Client: My target is a DUF1844 domain-containing protein from the PVC group. Its sequence: MPEASFSFFVTTLAMQATIALGDVPEPQTNKSQENLPQAKFIVDTLGMLQEKTKGNLTQEEAALIEGVLYELRMSYVQKTGGKK

My starting nanobody: QVQLVESGGGLVQAGGSLRLSCAASGYTSGIYAMGWYRQAPGKERELVAGIYVLVGYTYYADSVKGRFTISRDNAKNTVYLQMNSLKPEDTAVYYCAAKNSFTGRYTYWGQGTQVTVSS

Backbone model:
């Protein structure tokens, strides 16, 4: 069992967002399906966590959340056609 | 740079089992997910199974769900594919793959290992 950590929690949320973006199949249906409102909510939640933790992260933790947010936001923008 | 080395392929009777291994080496700290794809003659390469390495999230193609299990040895950066109840249609070259992005495509590939299931 993995230890509770910021990195594990961020990665868990990023996984849920990736599923909601349709980039990975849902485990129960085994189908890729978009739920863009849910994806946006999770991405916004990660952004809030980054802000609330500013100044309190290790270099690795900060790089992780910055990197996953960049990827998730880029995917979201592509799927919405660039306006949101 | 990441290197992927597969092992464990071979010839097996229908109903039998095989276990594939994929060892990752090089700059592995940037790897978010690893997985297995397969390509049968005359067919496109298709997903078999994948695992997101930190959280352990796994996913499978419908054709193998319940028969194949992907797992990871966290200490060794090694991913396994346990293949049970093998069928002739499972015959293919099996490729290990890894990616350094969360949402992106798999970008690192092994050379492949042949699995042949005879009836």
């Amino acid at each position: 069992m993995p230890e509770a950590s910021f990195s594990f929690f961020v990665t868990t949320l990023a996984m849920q967002a990736t599923i909601a973006l349709g980039d990975v199949p849902e485990p129960q249906t085994n189908k890729s399906q978009e739920n863009l409102p849910q994806a946006k909510f999770i991405v916004d939640t990660l952004g809030m966590l980054q802000e609330k933790t500013k100044g309190n992260l290790t270099q690795e933790e900060a790089a992780l959340i910055e990197g996953v947010l960049y990827e998730l936001r880029m995917s979201y923008v592509q799927k919405t056609g660039g306006k949101k | 740079q990441v290197q992927l080395v597969e092992s464990g392929g071979g010839l097996v009777q229908a109903g039998g089992s095989l276990r594939l291994s994929c060892a990752a080496s090089g700059y592995t700290s940037g790897i978010y997910a690893m997985g297995w794809y397969r390509q049968a003659p005359g067919k496109e390469r298709e997903l078999v199974a994948g695992i997101y390495v930190l959280v352990g999230y796994t996913y499978y193609a419908d054709s193998v769900k319940g028969r194949f299990t992907i797992s990871r040895d966290n200490a060794k950066n090694t991913v396994y594919l346990q293949m049970n109840s093998l069928k002739p249609e499972d015959t293919a070259v099996y490729y290990c793959a890894a990616k350094n992005s969360f949402t992106g495509r798999y970008t690192y590939w092994g050379q492949g290992t042949q699995v042949t299931v005879s009836s």

Where is its site?

Consultant: On a largely nonpolar helical surface and the adjoining loop, which includes the target's Val24, Pro25 and Pro27. Every structure and outcome here is computed rather than measured, so real binding may differ. Numbering is sequential along each chain, with no antibody scheme, and all swaps are in the binder.

Client: The first trial is Y32R/F102T. Tyr32 in CDR1 touches the target's Val68, and Phe102 in CDR3 covers its Thr11, Ala14, Met15 and Thr18, with a backbone hydrogen bond to Glu71. Real talk, is this bad news for binding?

Consultant: Yes, predicted binding suffers, and the binder has no reliable placement. Threonine probably can't fill the phenyl ring's space, though the charged arginine may also contribute.

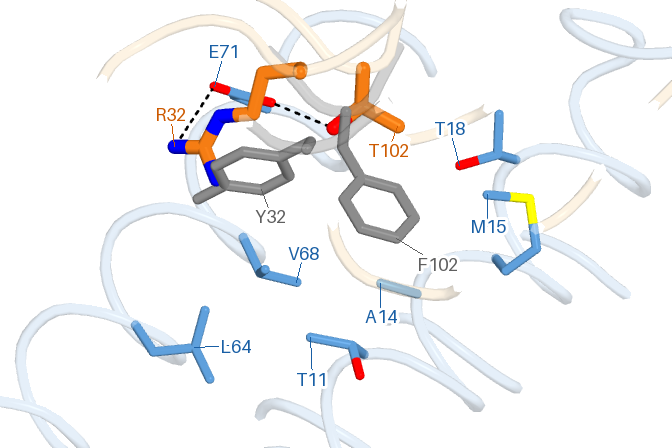
F102T and Y32R, with old side chains gray, new ones orange, and target residues including Met15 and Val68 blue. Throughout, dashed lines are the polar contacts of just the one model drawn; a bond that most other predictions lack is treated as absent in the text.

Client: L54Y/Y57D changes CDR2. Leu54 rests on the target's Ser7, Phe8 and Thr11. Tyr57 lies against its Met15, Ile19, Val24 and Pro27, and hydrogen-bonds to the Pro25 backbone. Is this an improvement over the parent sequence?

Consultant: No, it's a predicted step backward, with no dependable pose. Aspartate would put a charge among nonpolar side chains, a plausible cost, but the bulkier Tyr54 could matter too.

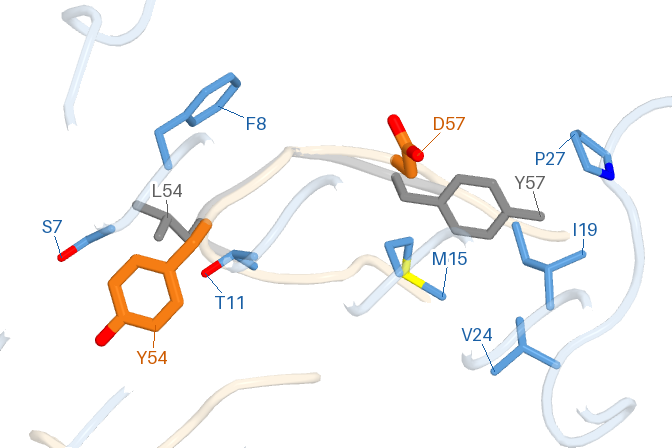
Y57D and L54Y laid onto the earlier pose, with target Phe8, Met15, Ile19 and Val24.

Client: In Y52T/Y59K, the old Tyr52 touches the target's Met15 and Val24, and Tyr59 its Val24 and Pro25. Does this variant represent an improvement?

Consultant: No, a computed regression, and its contacts are uncertain. Both rings flank target Val24, so replacing them may leave the loop poorly covered.

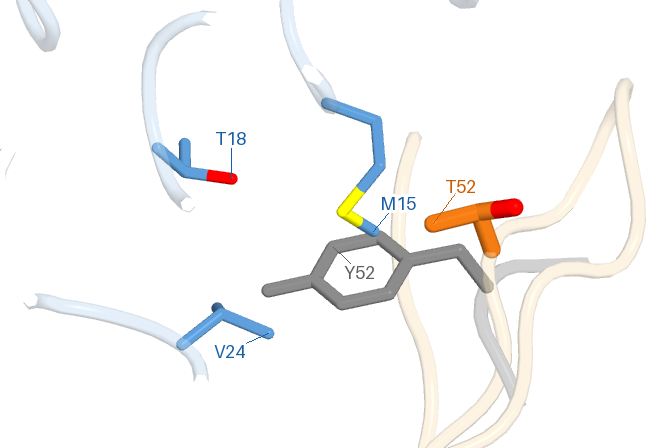
Y52T beside target Met15, Thr18 and Val24.

Client: Y59K/S101A replaces that same Tyr59, plus Ser101, which grazes target Glu71. Say what that does to the interaction.

Consultant: It loosens the modelled interaction, leaving no clear pose. Both variants with Lys59 lose ground, which suggests the loop prefers a ring there, but neither isolates the swap.

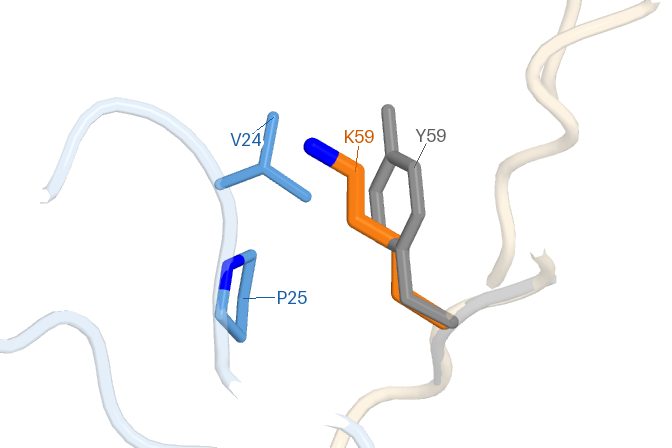
Y59K laid onto the earlier pose, with target Val24 and Pro25.

Client: L54G/T103Y removes the leucine against target Phe8 and replaces Thr103, which touches target Thr18 and bonds through its backbone to Glu71. Is that bad news?

Consultant: Yes, binding is expected to suffer, and the binder's position is unresolved. Glycine gives up side-chain packing and tyrosine may be too large; either could be responsible.

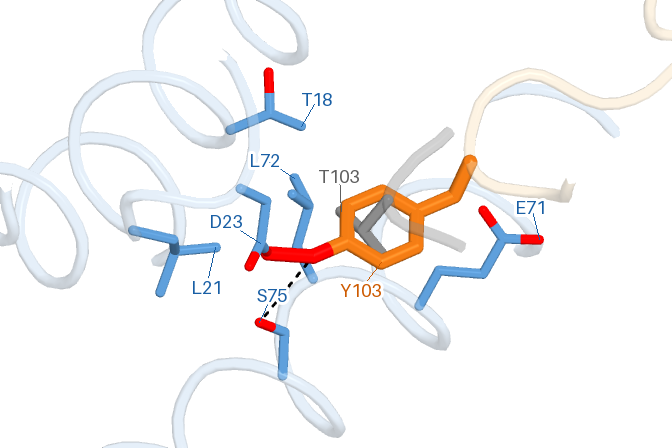
T103Y among target Thr18, Asp23, Glu71 and Leu72.

Client: T103I alone replaces that threonine beside target Thr18. Does it improve on the parent sequence?

Consultant: Yes, a large predicted improvement, and it becomes the parent sequence. Ile103 keeps the backbone bond and now nestles against the target's Asp23, Glu71 and Leu72. Isoleucine branches like threonine but is larger and has no hydroxyl, which likely suits the leucine and the carbon portions of those acidic side chains.

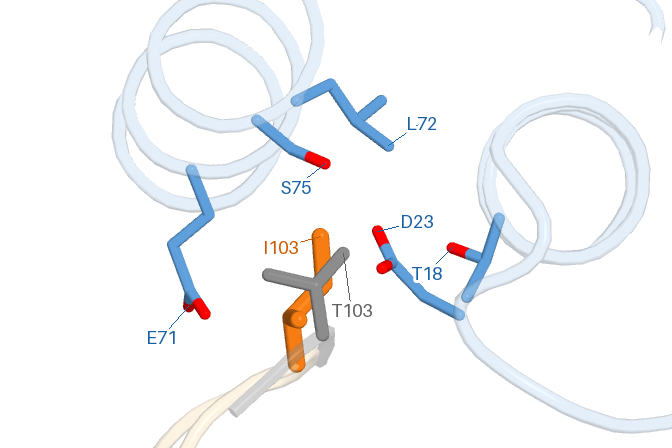
T103I with target Thr18, Asp23, Glu71 and Leu72.

Client: For Y32D/Y57F, Tyr32 now sits against target Leu64, while Tyr57 still bonds to target Pro25. Does this represent an improvement?

Consultant: No, a large computed regression, without a trustworthy pose. Phenylalanine lacks the hydroxyl for that bond, and aspartate is a poor neighbor for leucine, so both swaps are suspects.

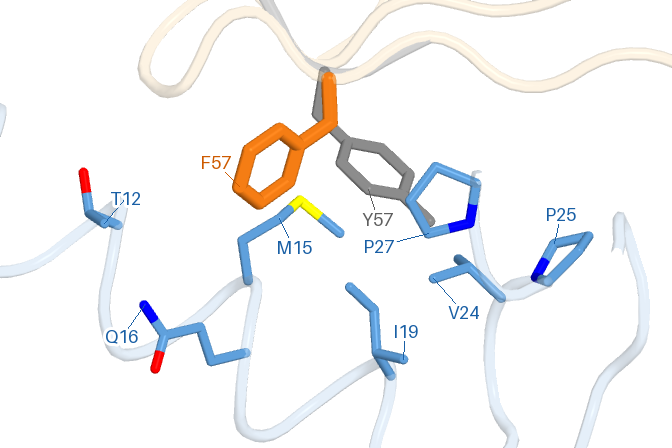
Y57F laid onto the earlier pose, with target Met15, Ile19, Pro25 and Pro27.

Client: Y57N/G104A replaces the tyrosine spanning the target's helix and loop, and a glycine that brushes target Glu71. What happens to the interaction?

Consultant: It loosens greatly in the prediction, and the new contacts can't be assigned. Asparagine can form hydrogen bonds but probably lacks tyrosine's reach and broad face. Alanine might also restrict the CDR3 backbone.

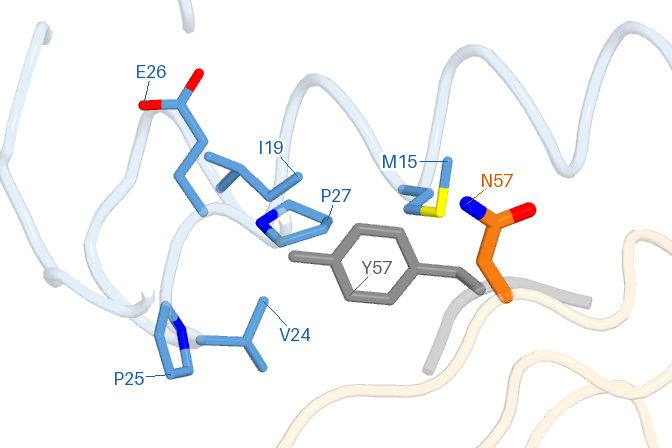
Y57N near target Met15, Ile19, Val24 and Pro25.

Client: L54M/S101T changes the leucine on target Ser7, Phe8 and Thr11, and the serine skimming target Glu71. Real talk, bad news?

Consultant: No, good news: predicted binding rises, and both swaps join the parent sequence. Met54 has the same partners, and Thr101 still only skims the glutamate. Flexible methionine may fit the helix more comfortably, but the contacts don't explain the gain or show which swap supplies it.

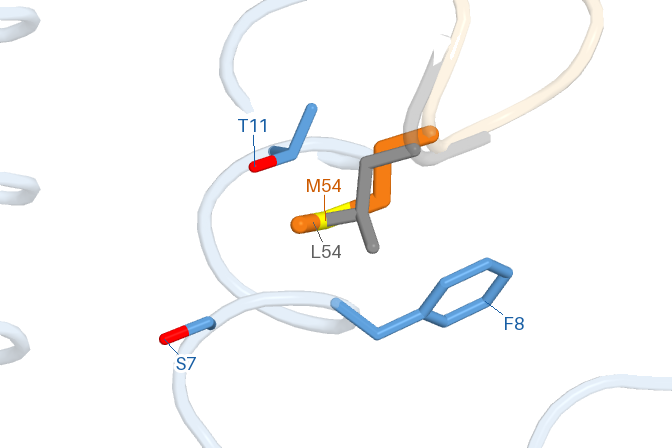
L54M beside target Ser7, Phe8 and Thr11.

Client: M54I/I103T replaces that methionine, and the isoleucine against target Asp23, Glu71 and Leu72. Is it an improvement over the parent sequence?

Consultant: No, it's a long step backward in modelled binding, with the placement in doubt. Undoing the earlier gain at 103 is the likely main cost, although Ile54 may add to it.

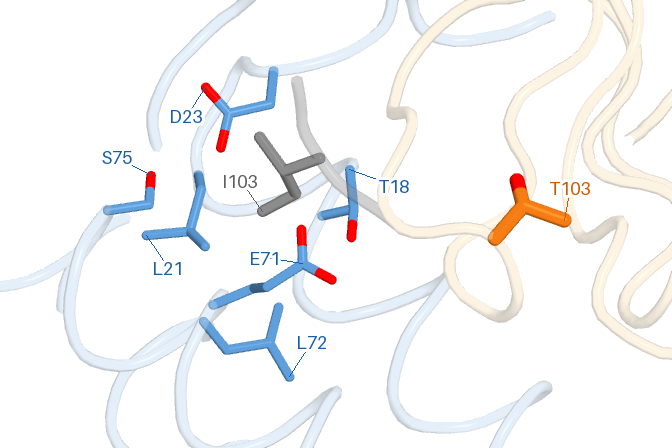
I103T laid onto the earlier pose, with target Asp23, Glu71 and Leu72.

Client: Y106F alters a CDR3 tyrosine that has no lasting contact with the target. Does it represent an improvement?

Consultant: No; predicted binding is neither better nor worse, so the parent sequence stays. Phe106 doesn't engage the target either, which is presumably why the hydroxyl isn't missed.

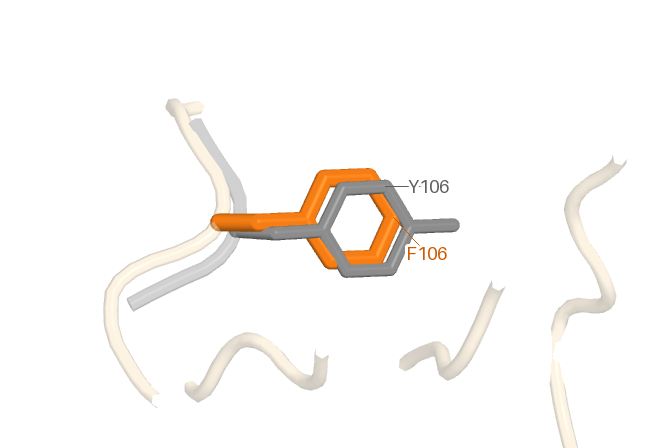
Y106F, with no target residue near enough to draw.

Client: Y57F/F102S changes the tyrosine bonded to target Pro25, and Phe102, now lying on target Thr11, Ala14, Met15 and Val68. Say what that does.

Consultant: It sharply loosens the computed interaction, and no convincing pose emerges. Small, polar serine would leave a nonpolar patch uncovered, while Phe57 would forfeit a hydrogen bond. Their costs can't be separated here.

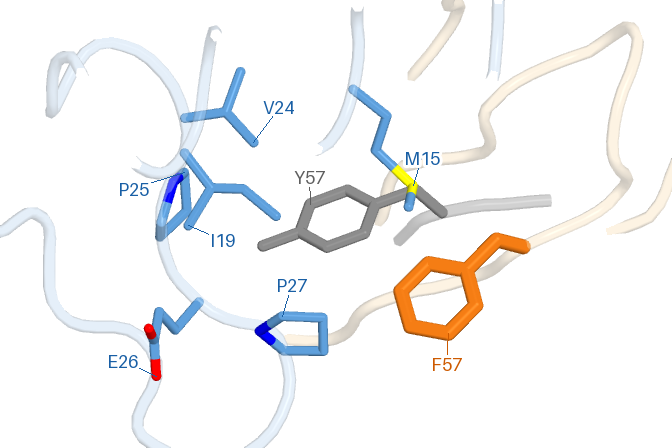
Y57F with target Met15, Val24, Pro25 and Pro27.

Client: Y32F trims the hydroxyl from Tyr32, which currently touches target Leu64 and Val68. Is that bad news for binding?

Consultant: No, the prediction is neutral news, and the parent sequence keeps its tyrosine. Phe32 meets the same residues, suggesting that the hydroxyl adds little here.

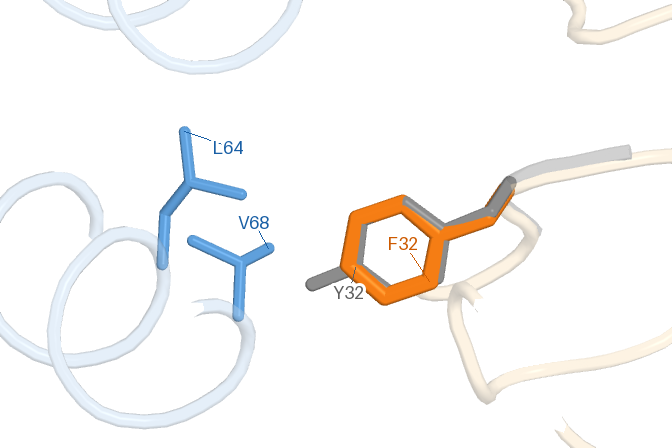
Y32F next to target Leu64 and Val68.

Client: Y32H/Y106F replaces that ring on target Leu64 and Val68, along with the unengaged Tyr106. Does it improve on the parent sequence?

Consultant: Yes, a predicted improvement, and both swaps carry forward. His32 only grazes target Leu64, and Phe106 still makes no regular contact. Since Y106F alone is neutral, histidine or the combination seems responsible, but the contacts don't reveal why.

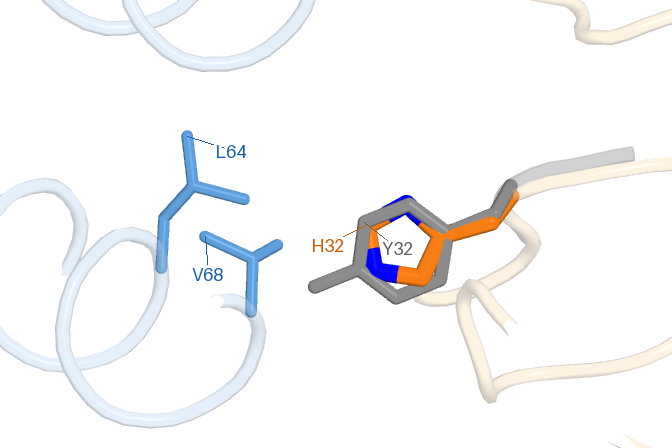
Y32H next to target Leu64 and Val68.

Client: In M54I/T101S, the old Met54 covers target Ser7, Phe8 and Thr11, and Thr101 now rests against target Glu71. Does this variant represent an improvement?

Consultant: No, a modelled regression. Ile54 loses target Ser7, and Ser101 hardly reaches target Glu71, although the binder's Gly104 gains a backbone hydrogen bond to that glutamate. The lost packing may outweigh the new bond.

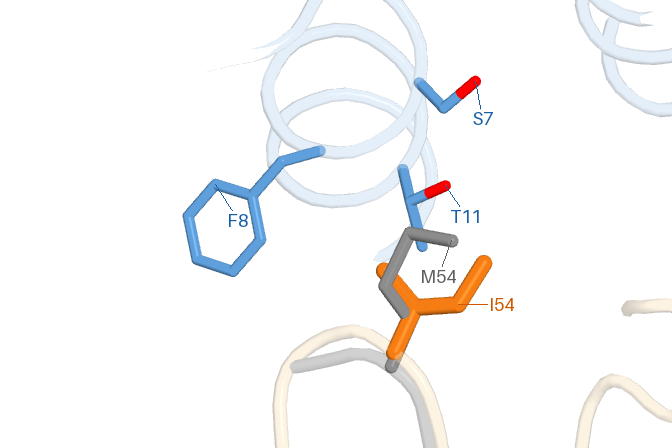
M54I beside target Ser7, Phe8 and Thr11.

Client: Y52S/Y57F changes two tyrosines that share target Met15 and Val24, with Tyr57 also bonding to target Pro25. What does that do to the interaction?

Consultant: It is expected to loosen it severely, and the binding geometry is unclear. Serine probably can't replace the ring's packing. Every variant with Phe57 fares far worse, hinting that the hydroxyl matters, but each carries a second swap.

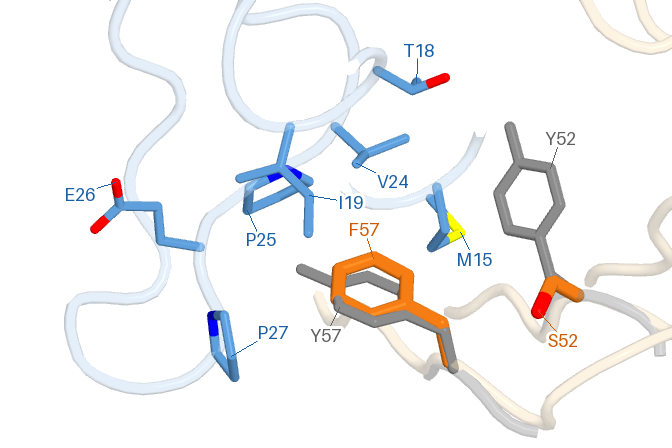
Y57F and Y52S laid onto the earlier pose, with target Met15, Val24 and Pro25.

Client: T101L/I103L replaces the threonine on target Glu71, and the isoleucine on target Asp23, Glu71 and Leu72. Real talk, is this bad news?

Consultant: Yes, predicted binding suffers badly. The binder shifts, neither leucine keeps a consistent hold on the target, and the binder's Tyr60 loses its backbone bond to target Asn30. Leucine branches farther from the backbone than either old residue, so its shape may disturb how CDR3 sits.

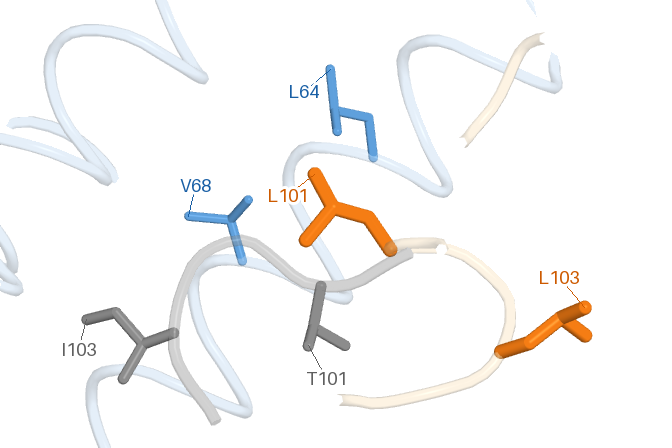
I103L and T101L, with the old binder laid onto the new pose, near target Leu64 and Val68.

Client: Which design is best overall?

Consultant: The one carrying Y32H/L54M/S101T/T103I/Y106F. Its predicted binding is far better than the start's, with moderate confidence in the interface. Its sequence: QVQLVESGGGLVQAGGSLRLSCAASGYTSGIHAMGWYRQAPGKERELVAGIYVMVGYTYYADSVKGRFTISRDNAKNTVYLQMNSLKPEDTAVYYCAAKNTFIGRFTYWGQGTQVTVSS

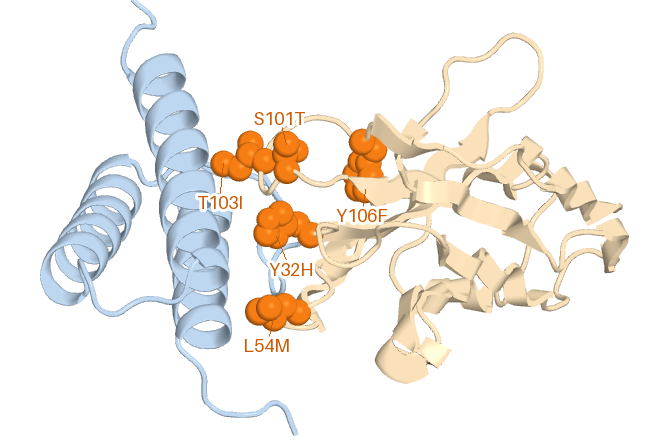
The whole final complex, with the target pale blue, the binder pale orange, and side chains that differ from the start as orange spheres.

Client: So what does this target want from a binder?

Consultant: The predictions favor well-fitted nonpolar packing from CDR2 and CDR3, supported by hydrogen bonds. The clearest preference is isoleucine at binder position 103, against target Asp23, Glu71 and Leu72. Beside it, the binder's Phe102 covers target Thr11, Ala14, Met15 and Val68. Both residues bond through their backbones to target Glu71, which the binder's small Thr101 also touches.

In CDR2, they favor flexible Met54 and nonpolar Val55 against target Phe8 and Thr11, and tyrosines at 52, 57 and 59 across target Met15 and the loop, with Tyr57 bonding to the target's Pro25 backbone. The binder's framework adds Tyr60, Asp62 and Lys65 around target Asn30, though no trial changes those or Val55. Binder positions 32 and 106 tolerate conservative ring swaps.

The predictions argue against replacing the interface rings with small or charged side chains, removing Tyr57's hydroxyl, or putting leucines at 101 and 103. Those warnings come from paired swaps, so they are firmer for the combinations than for any single position.